Antibody variants against a DUF465 domain-containing protein

The target was a DUF465 domain-containing protein from Pseudomonadota: MSDETFDEVTSLRTRLEELRSEHRDLDEAIARLSQAPGDDELMLRRLKKRKLALKDRIAAIEHLLTPDERA

The starting antibody Fv, with each chain numbered sequentially, was: VH: QVQLVQSGAEVKKPGASVKVSCKASGYTSTGLIINWVRQATGQGLEWMGWMLLDLDFAGYAQKFQGRVTMTRNTSISTAYMELSSLRSEDTAVYYCARFKFYPSKPGRYVMDVWGQGTTVTVSS VL: QSVLTQPPSVSAAPGQKVTISCSGSSSNIGRFAVYWYQQLPGTAPKLLIYSNNKRPSGIPDRFSGSKSGTSATLGITGLQTGDEADYYCGTRDSSLIVRIVFGGGTKLTVL

The predicted pose of the binder on its target:
């Protein structure tokens, strides 16, 4: 593995963990706002949309990194 | 319908650089990964690298490391491949292609949508 | 020289069957899914088979794929003159990050 390839993997793994942390934070925020319906419906929709985008990005990085162990 | 539309043919001199664009028209998808593949006349397919557009992050084939740079402009859903220090051996058709992956089925990824190709001719 | 080995050419008459082999190693075909691409003259490659043996929508069932060990096979039955094309296998190579490798391609001639 070249030094440049190792740096790419490390950068992607770091970015993946940042996105996973943000996704967890959004889950918690969405859960709190869902318990008080009516006041922040626009904000709730914005948070859910952002969470969906994070899910797509996380999945893309996971596909780039995850070895296909047994098929 | 999702399409990848590439920039037009280029003629370059040895030592120059070329920058090919690949626009994803019809939608913009978060997590989009664009691959670049080239094919010299009468030759096979040669993978050059991929670009994860949302995160401005790229991985390159070792053969092209140091000569290729992949970039993007997310506001217009466009990926770019720039190849520097051109030689006659770089004369080829350059394709972009989308990685399709199935989030519910890990390990399934494939280049399913290809651009029309961009002919780059390097001659003196 | 390509990482995956394919025969340079194969031929058969209309209506017949051909197979195209793709030989790799434990670090690529032995570990990862195989894809097949059809490239008609003057056109971009088109996905024909993914995940070793699955067909995208619009690909007729006379095209089939299989994988055993470190080798993969594309089968084409009921050959038509429109099947005359170059065929490429592709897969991921063993690495911590995705790297794609292709076979050298096989020219199919329908006589």
């Amino acid at each position: 593995m070249s030094d440049e390839t190792f740096d790419e993997v490390t950068s992607l793994r770091t970015r993946l963990e940042e996105l996973r942390s943000e996704h967890r934070d959004l889950d918690e925020a969405i859960a709190r706002l869902s318990q008080a319906p009516g006041d922040d419906e626009l904000m709730l929709r914005r948070l859910k949309k952002r969470k969906l985008a994070l899910k797509d990005r996380i999945a893309a990085i996971e596909h780039l990194l995850t070895p296909d162990e047994r098929a | 319908q999702v399409q990848l539309v590439q920039s037009g043919a280029e003629v370059k001199k040895p030592g120059a650089s070329v920058k090919v664009s690949c626009k994803a028209s019809g939608y913009t998808s978060t997590g989009l990964i664009i691959n670049w593949v080239r094919q010299a006349t009468g030759q096979g397919l040669e993978w050059m690298g991929w670009m994860l557009l949302d995160l401005d992050f790229a991985g390159y084939a070792q053969k092209f490391q140091g000569r290729v740079t992949m970039t993007r402009n997310t506001s217009i859903s466009t990926a770019y491949m720039e190849l520097s220090s051109l030689r006659s051996e770089d004369t080829a058709v350059y394709y972009c292609a989308r990685f399709k992956f199935y989030p519910s089925k890990p390990g399934r990824y494939v280049m399913d949508v290809w651009g029309q190709g961009t002919t780059v001719t390097v001659s003196s | 020289q390509s990482v995956l080995t394919q025969p340079p050419s194969v031929s058969a008459a209309p209506g017949q069957k051909v197979t195209i082999s793709c030989s790799g190693s434990s670090s690529n075909i032995g570990r990862f899914a195989v894809y097949w691409y059809q490239q008609l003259p003057g056109t971009a490659p088109k996905l024909l088979i993914y995940s070793n043996n699955k067909r995208p929508s619009g690909i007729p069932d006379r095209f089939s794929g299989s994988k055993s060990g470190t080798s993969a096979t594309l089968g084409i039955t009921g050959l038509q003159t429109g099947d005359e094309a170059d065929y490429y296998c592709g897969t991921r190579d063993s690495s911590l990050i995705v790297r794609i490798v292709f076979g050298g391609g096989t020219k199919l001639t329908v006589l």

All structures and effects on binding described here came from computation and were not measured.

The first trial introduced heavy-chain I33L/light-chain R92L. Ile33 had rested against target Ala60 and Leu64, while Arg92 hydrogen-bonded to the backbone of target Thr66. The variant was predicted to bind much more weakly than the starting design, which remained the current lead. No reliable complex could be modelled. Leucine branches differently from isoleucine and cannot supply arginine's side-chain hydrogen bond, so either mutation might have been responsible.

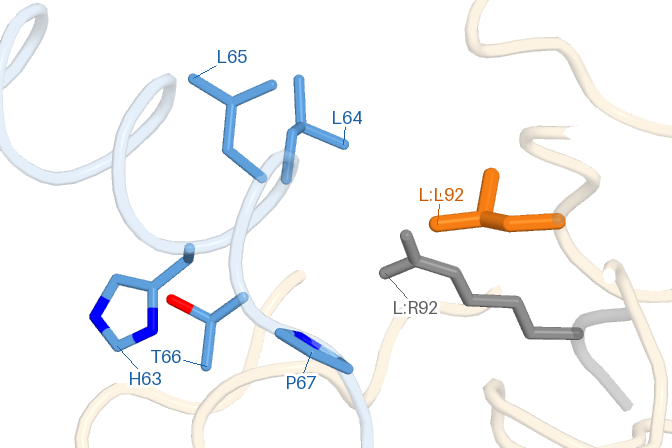
Light-chain R92L is shown with the old side chain in gray, the new one in orange and target residues His63 through Pro67 in blue. Each close-up shows one of several predicted models, with close polar atoms joined by dashes; the text counts only contacts that most of the models share.

The second trial, heavy-chain D54Q, replaced an aspartate that lay against target Arg57 and formed a salt bridge with it. This was predicted to diminish binding, and it was not kept. The new contacts were uncertain, but glutamine is longer and uncharged, making loss of the ion pair a likely cause.

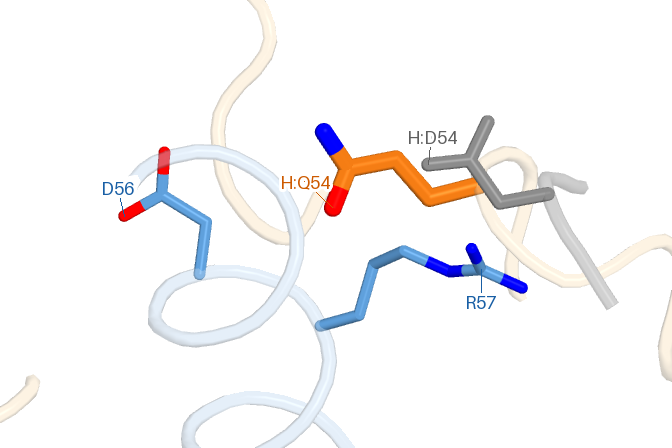
Heavy-chain D54Q is shown with target Asp56 and Arg57.

Heavy-chain F101W enlarged a CDR-H3 ring that contacted target Ala60 and His63. The result was a better predicted binder and became the current lead. Trp101 retained the contact with His63, and heavy-chain Tyr109 now reached target Leu64, although light-chain Phe32 left target Pro67. The broader indole may have suited the histidine while helping the loop settle against the helix.

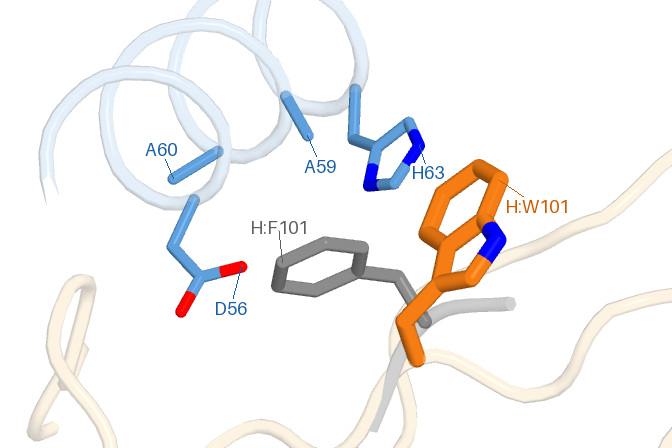
Heavy-chain F101W is shown with target Asp56, Ala59, Ala60 and His63.

Next came heavy-chain L52I/G59R in CDR-H2. Leu52 had only grazed target Ala60, Ile61 and Leu64, and Gly59 scarcely reached target Glu8. The pair was predicted to diminish binding greatly and was set aside. Ile52 met Leu64 and Arg59 formed a salt bridge with Glu8, but light-chain Arg99 lost its hydrogen bond to target Thr5. The new contacts may have come at the cost of disturbing their neighbors.

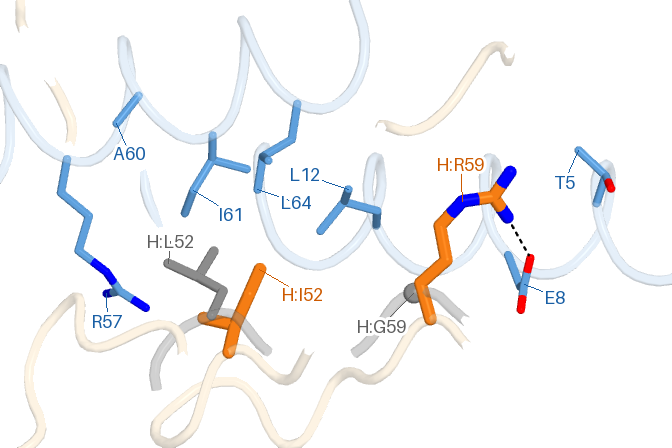
Heavy-chain L52I/G59R is shown with target Thr5, Glu8, Ala60, Ile61 and Leu64.

Heavy-chain T30R/W50V altered a threonine that touched target Ala53 and hydrogen-bonded to its backbone and to Asp56, along with a tryptophan lying against target Leu64. This variant was a far poorer predicted binder than the current lead, and its placement was unresolved. Valine could have left a hollow where the indole had been, or arginine could have been too long for the threonine's site.

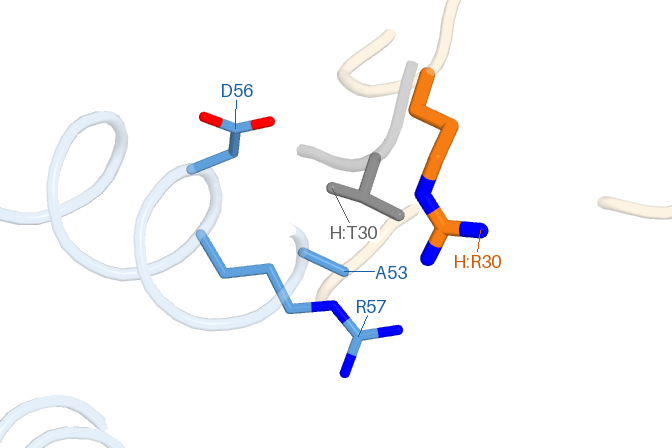
Heavy-chain T30R is shown with target Ala53, Asp56 and Arg57.

The sixth trial made heavy-chain G59R alone, at the glycine bordering target Glu8. It was predicted to bind more weakly than the current lead. Arg59 again paired with Glu8, light-chain Arg99 again lost its bond to target Thr5, and heavy-chain Gln65 parted from target Glu4. Since Arg99 already paired with Glu8, another arginine may have competed with it. The larger loss with L52I/G59R suggested that L52I had added a penalty in that pairing.

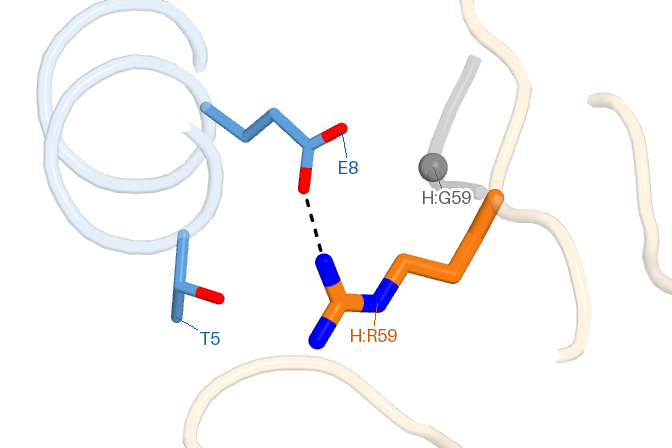
Heavy-chain G59R is shown with target Thr5 and Glu8.

In heavy-chain W101E/light-chain R31P, the residues replaced were the tryptophan on target His63 and an arginine then only brushing target Pro67, Asp68 and Glu69. The mutations were predicted to diminish binding sharply and were dropped. With no dependable structure, the cause remained open: glutamate removed a broad aromatic surface, and proline could have distorted CDR-L1.

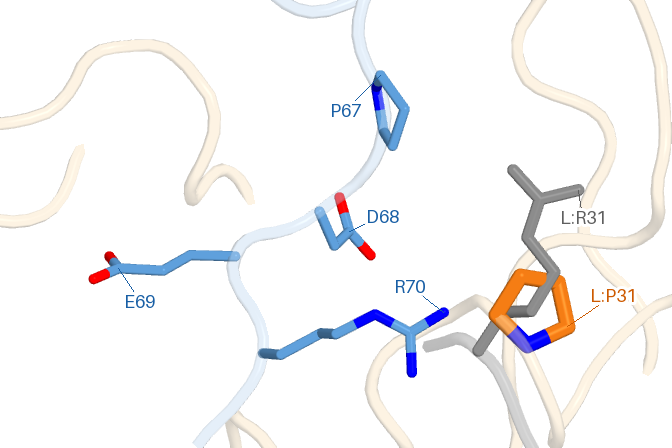
Light-chain R31P is shown with target Pro67, Asp68, Glu69 and Arg70.

Light-chain R99K changed the CDR-L3 arginine that contacted and hydrogen-bonded to target Thr5 while forming a salt bridge with Glu8. The variant was predicted to bind far more weakly than the current lead. Lys99 held no consistent contact. Heavy-chain Phe57 shifted from target Glu8 to Arg15, and heavy-chain Tyr109 lost its contacts with target Leu64 and the Ala60 backbone. Positive charge alone was apparently insufficient, perhaps because arginine's flat guanidinium group can bridge neighboring partners more readily than lysine's amine.

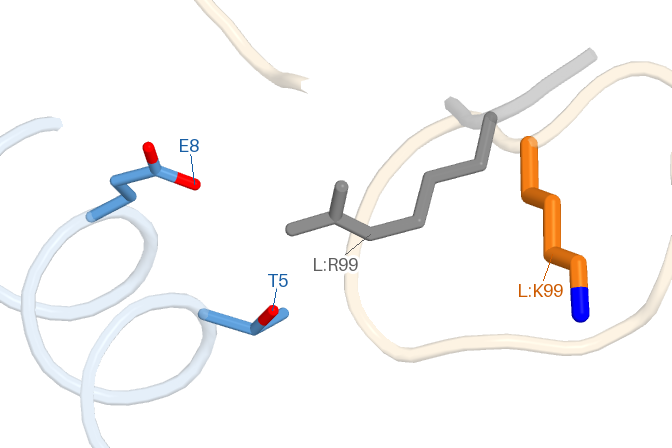
Light-chain R99K is shown with target Thr5 and Glu8.

Heavy-chain F57L/light-chain I97V made two hydrophobic residues smaller. Phe57 had covered target Glu8, Ser11 and Leu12, and Ile97 had touched target Val9, Leu12 and Leu65. Together the mutations were predicted to boost binding, and both entered the current lead. Leu57 lay against target Arg15 and Val97 stayed on Val9, while heavy-chain Trp50 gained target Leu12 and heavy-chain Leu55 gained target Arg57. Less bulk may have let these neighbors approach, though neither mutation could be credited separately.

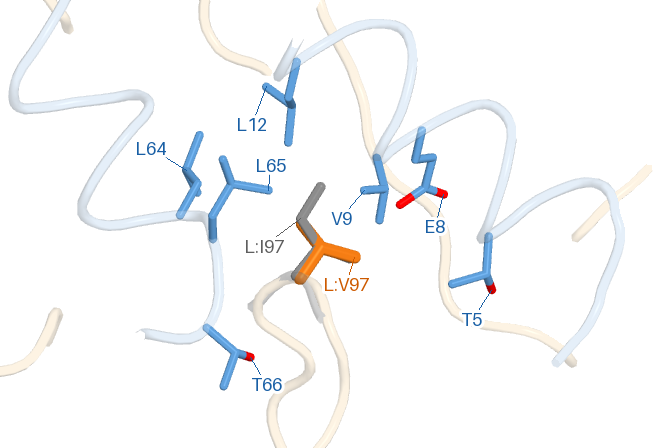
Light-chain I97V is shown with target Val9, Leu12 and Leu65.

Light-chain R99G removed the side chain that bonded to target Thr5 and Glu8. This gave a much poorer predicted binder, which was discarded. Although the complex could not be modelled with confidence, the losses with both glycine and lysine pointed to a need for arginine's particular reach and hydrogen-bonding geometry.

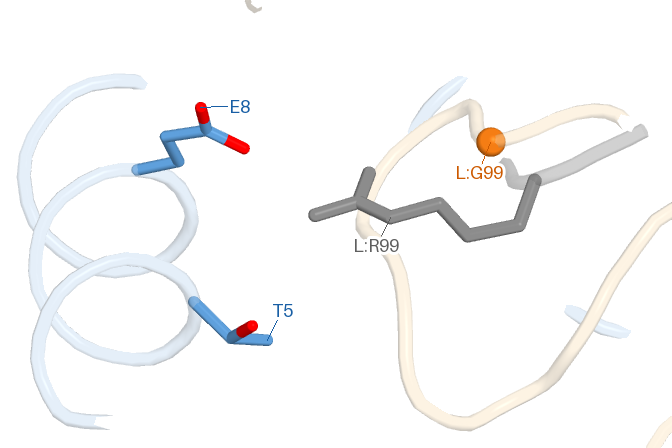
Light-chain R99G is shown with target Thr5 and Glu8.

The eleventh trial, heavy-chain D54Y/light-chain V97L, changed the aspartate paired with target Arg57 and the valine on target Val9. It was predicted to bind much more weakly than the current lead. Tyr54 hardly reached Arg57, while Leu97 contacted target Glu8 and Val9 and heavy-chain Leu55 gained target Leu19. The added packing probably could not repay the lost salt bridge, in keeping with D54Q, but V97L may also have contributed.

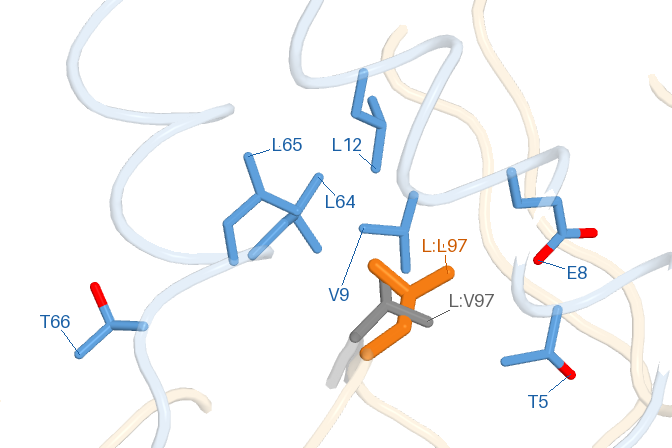
Light-chain V97L is shown with target Glu8, Val9 and Leu12.

Heavy-chain T30R/light-chain R31T replaced the threonine against target Ala53 and Asp56 and the arginine that, in the current lead, formed a salt bridge with target Glu69. The combination was predicted to diminish binding severely and was not retained. Arg30 still touched Ala53 but sat near the positive charge of target Arg57, and Thr31 made only glancing contact with Glu69. Repulsion at one site and lost attraction at the other were both plausible causes.

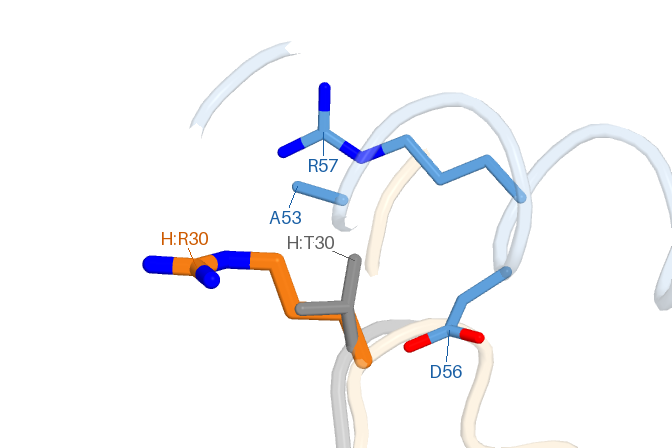
Heavy-chain T30R is shown with target Ala53, Asp56 and Arg57.

Heavy-chain W50F/A58G involved the tryptophan spanning target Leu12 and Leu64 and an alanine at the fringe of target Glu8. Compared with the current lead, it was a far poorer predicted binder, and no trustworthy arrangement emerged. The smaller ring may have failed to span the leucines, or glycine may have loosened CDR-H2.

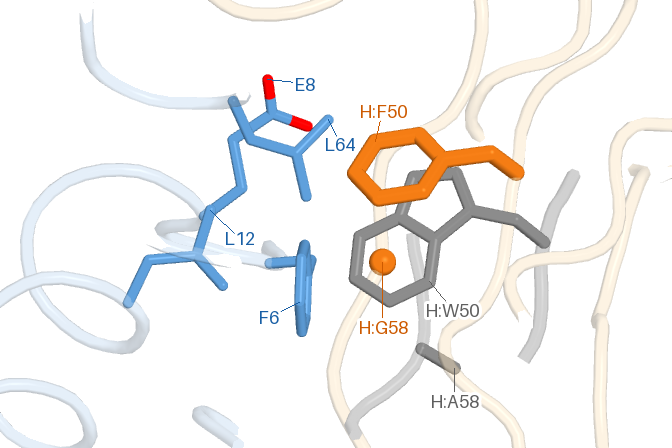
Heavy-chain W50F/A58G is shown with target Glu8, Leu12 and Leu64.

Heavy-chain L55F/light-chain V97S followed. Leu55 had nestled among target Arg15, Arg57 and Ile61, and Val97 had rested on target Val9. The variant was predicted to bind far more weakly, leaving the current lead unchanged. Its contacts could not be established, but a rigid ring might have crowded the leucine's site, and serine would offer Val9 little nonpolar surface.

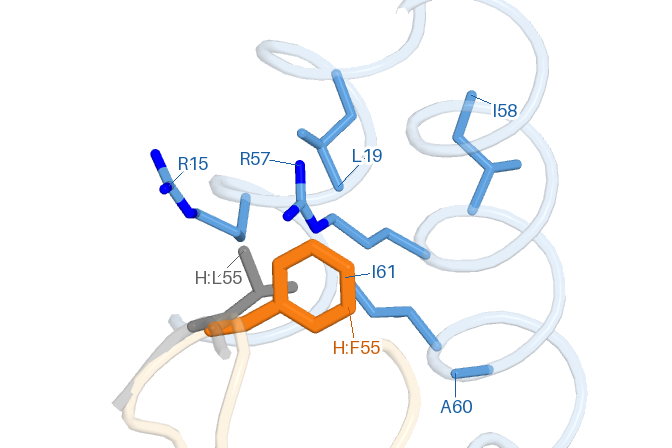
Heavy-chain L55F is laid onto the earlier design's pose, with target Arg15, Leu19, Arg57 and Ile61.

Heavy-chain L52G/light-chain R31L exchanged the leucine now on target Ala60 and the arginine paired with target Glu69. These mutations were predicted to diminish binding greatly and were rejected. Gly52 had no lasting contact, and Leu31 lay against target Arg70. Heavy-chain Trp50 replaced the heavy-chain Tyr60 backbone as a hydrogen-bond partner of target Glu8, while heavy-chain Asp54 lost its salt bridge to target Arg57. The cost may have reflected both lost packing and lost charge pairing.

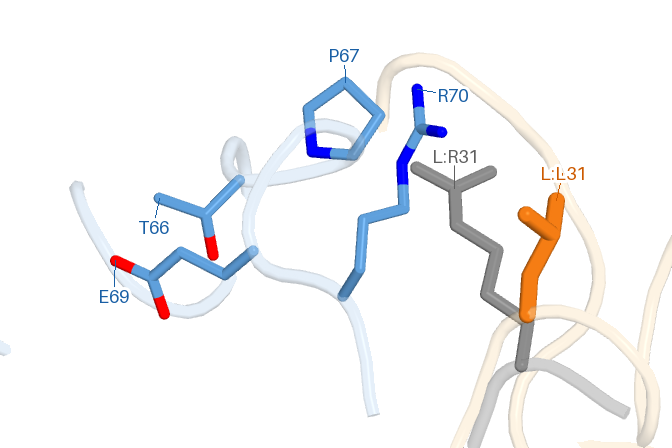
Light-chain R31L is shown with target Pro67, Glu69 and Arg70.

Heavy-chain F99Y/Y109R changed CDR-H3, where Phe99 skimmed target Leu64 and Tyr109 contacted target His63 and Leu64 while hydrogen-bonding to the Ala60 backbone. The result was a poorer predicted binder than the current lead. Tyr99 only brushed His63, and Arg109 kept His63 alone, although heavy-chain Trp101 gained target Ala59. Placing a hydroxyl or a charge beside this largely nonpolar patch may have been unfavorable, but the contacts did not settle the cause.

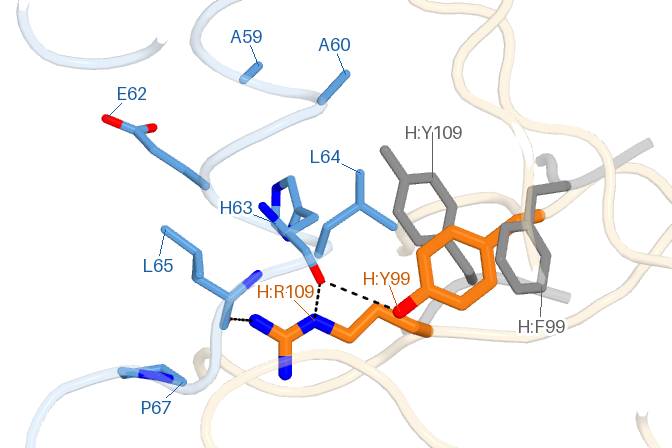
Heavy-chain F99Y/Y109R is shown with target Ala59, Ala60, His63 and Leu64.

Heavy-chain I33V shortened a CDR-H1 residue touching target Leu64. Predicted binding was essentially unchanged, so the current lead stayed in place. Val33 preserved the contact, suggesting that isoleucine's extra carbon contributed little.

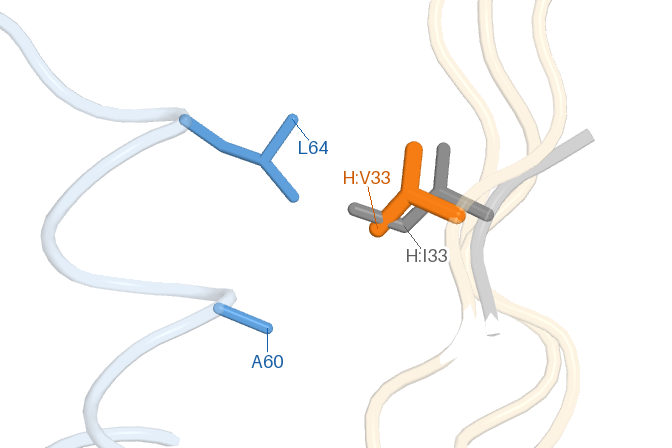
Heavy-chain I33V is shown with target Ala60 and Leu64.

Heavy-chain I33V/Y109N combined that mutation beside target Leu64 with replacement of the tyrosine contacting target His63, Leu64 and the Ala60 backbone. The variant was predicted to bind more tightly and became the current lead. Val33 remained on Leu64 and Asn109 on His63. Heavy-chain Trp101 gained target Ala59, and heavy-chain Trp50 contacted and hydrogen-bonded to target Glu8, which lost its bond to the heavy-chain Tyr60 backbone. Because I33V alone was neutral, Y109N probably supplied the gain, at least alongside Val33. Arg109 had made similar contacts in a poorer variant, so asparagine's small size and neutrality may have mattered more than the partners it touched.

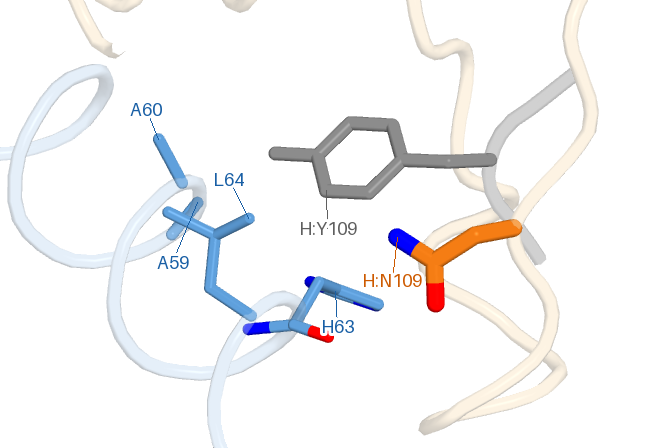
Heavy-chain Y109N is shown with target Ala59, Ala60, His63 and Leu64.

The best design overall carried heavy-chain I33V/F57L/F101W/Y109N and light-chain I97V, and was a far better predicted binder than the start. Its sequence was: VH: QVQLVQSGAEVKKPGASVKVSCKASGYTSTGLVINWVRQATGQGLEWMGWMLLDLDLAGYAQKFQGRVTMTRNTSISTAYMELSSLRSEDTAVYYCARFKWYPSKPGRNVMDVWGQGTTVTVSS VL: QSVLTQPPSVSAAPGQKVTISCSGSSSNIGRFAVYWYQQLPGTAPKLLIYSNNKRPSGIPDRFSGSKSGTSATLGITGLQTGDEADYYCGTRDSSLVVRIVFGGGTKLTVL

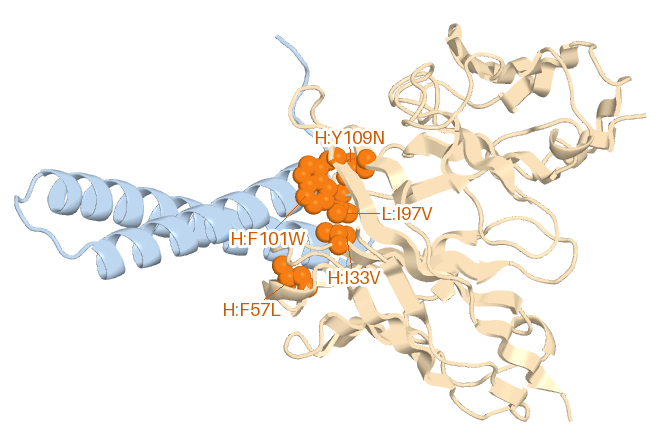
The whole final complex is shown with the target in pale blue, the binder in pale orange and side chains that differ from the start as orange spheres.

The predictions favored a binder that covered the target's nonpolar helical surface with well-fitted side chains. Heavy-chain Trp50 spanned target Leu12 and Leu64, with heavy-chain Val33, Leu52 and Phe99 and light-chain Val98 also gathered around Leu64. A large aromatic residue suited heavy-chain position 101, over target Ala59, Ala60 and His63. Elsewhere, moderate size was preferred: leucines at heavy-chain positions 55 and 57, asparagine at heavy-chain 109 and valine at light-chain 97, although this evidence came from paired mutations.

Around that surface, the predictions favored specific polar partners, most clearly heavy-chain Asp54 for target Arg57 and light-chain Arg99 for target Thr5 and Glu8. Heavy-chain Thr30 also hydrogen-bonded to target Asp56, while light-chain Arg92 and the CDR-L3 backbone held the target segment from His63 to Thr66. The clearest changes to avoid were removing the heavy-chain Asp54 charge, replacing light-chain Arg99 even with lysine, and adding another arginine beside target Glu8. Paired mutations also argued, less directly, against shrinking heavy-chain Trp50 or placing a positive charge near target Arg57.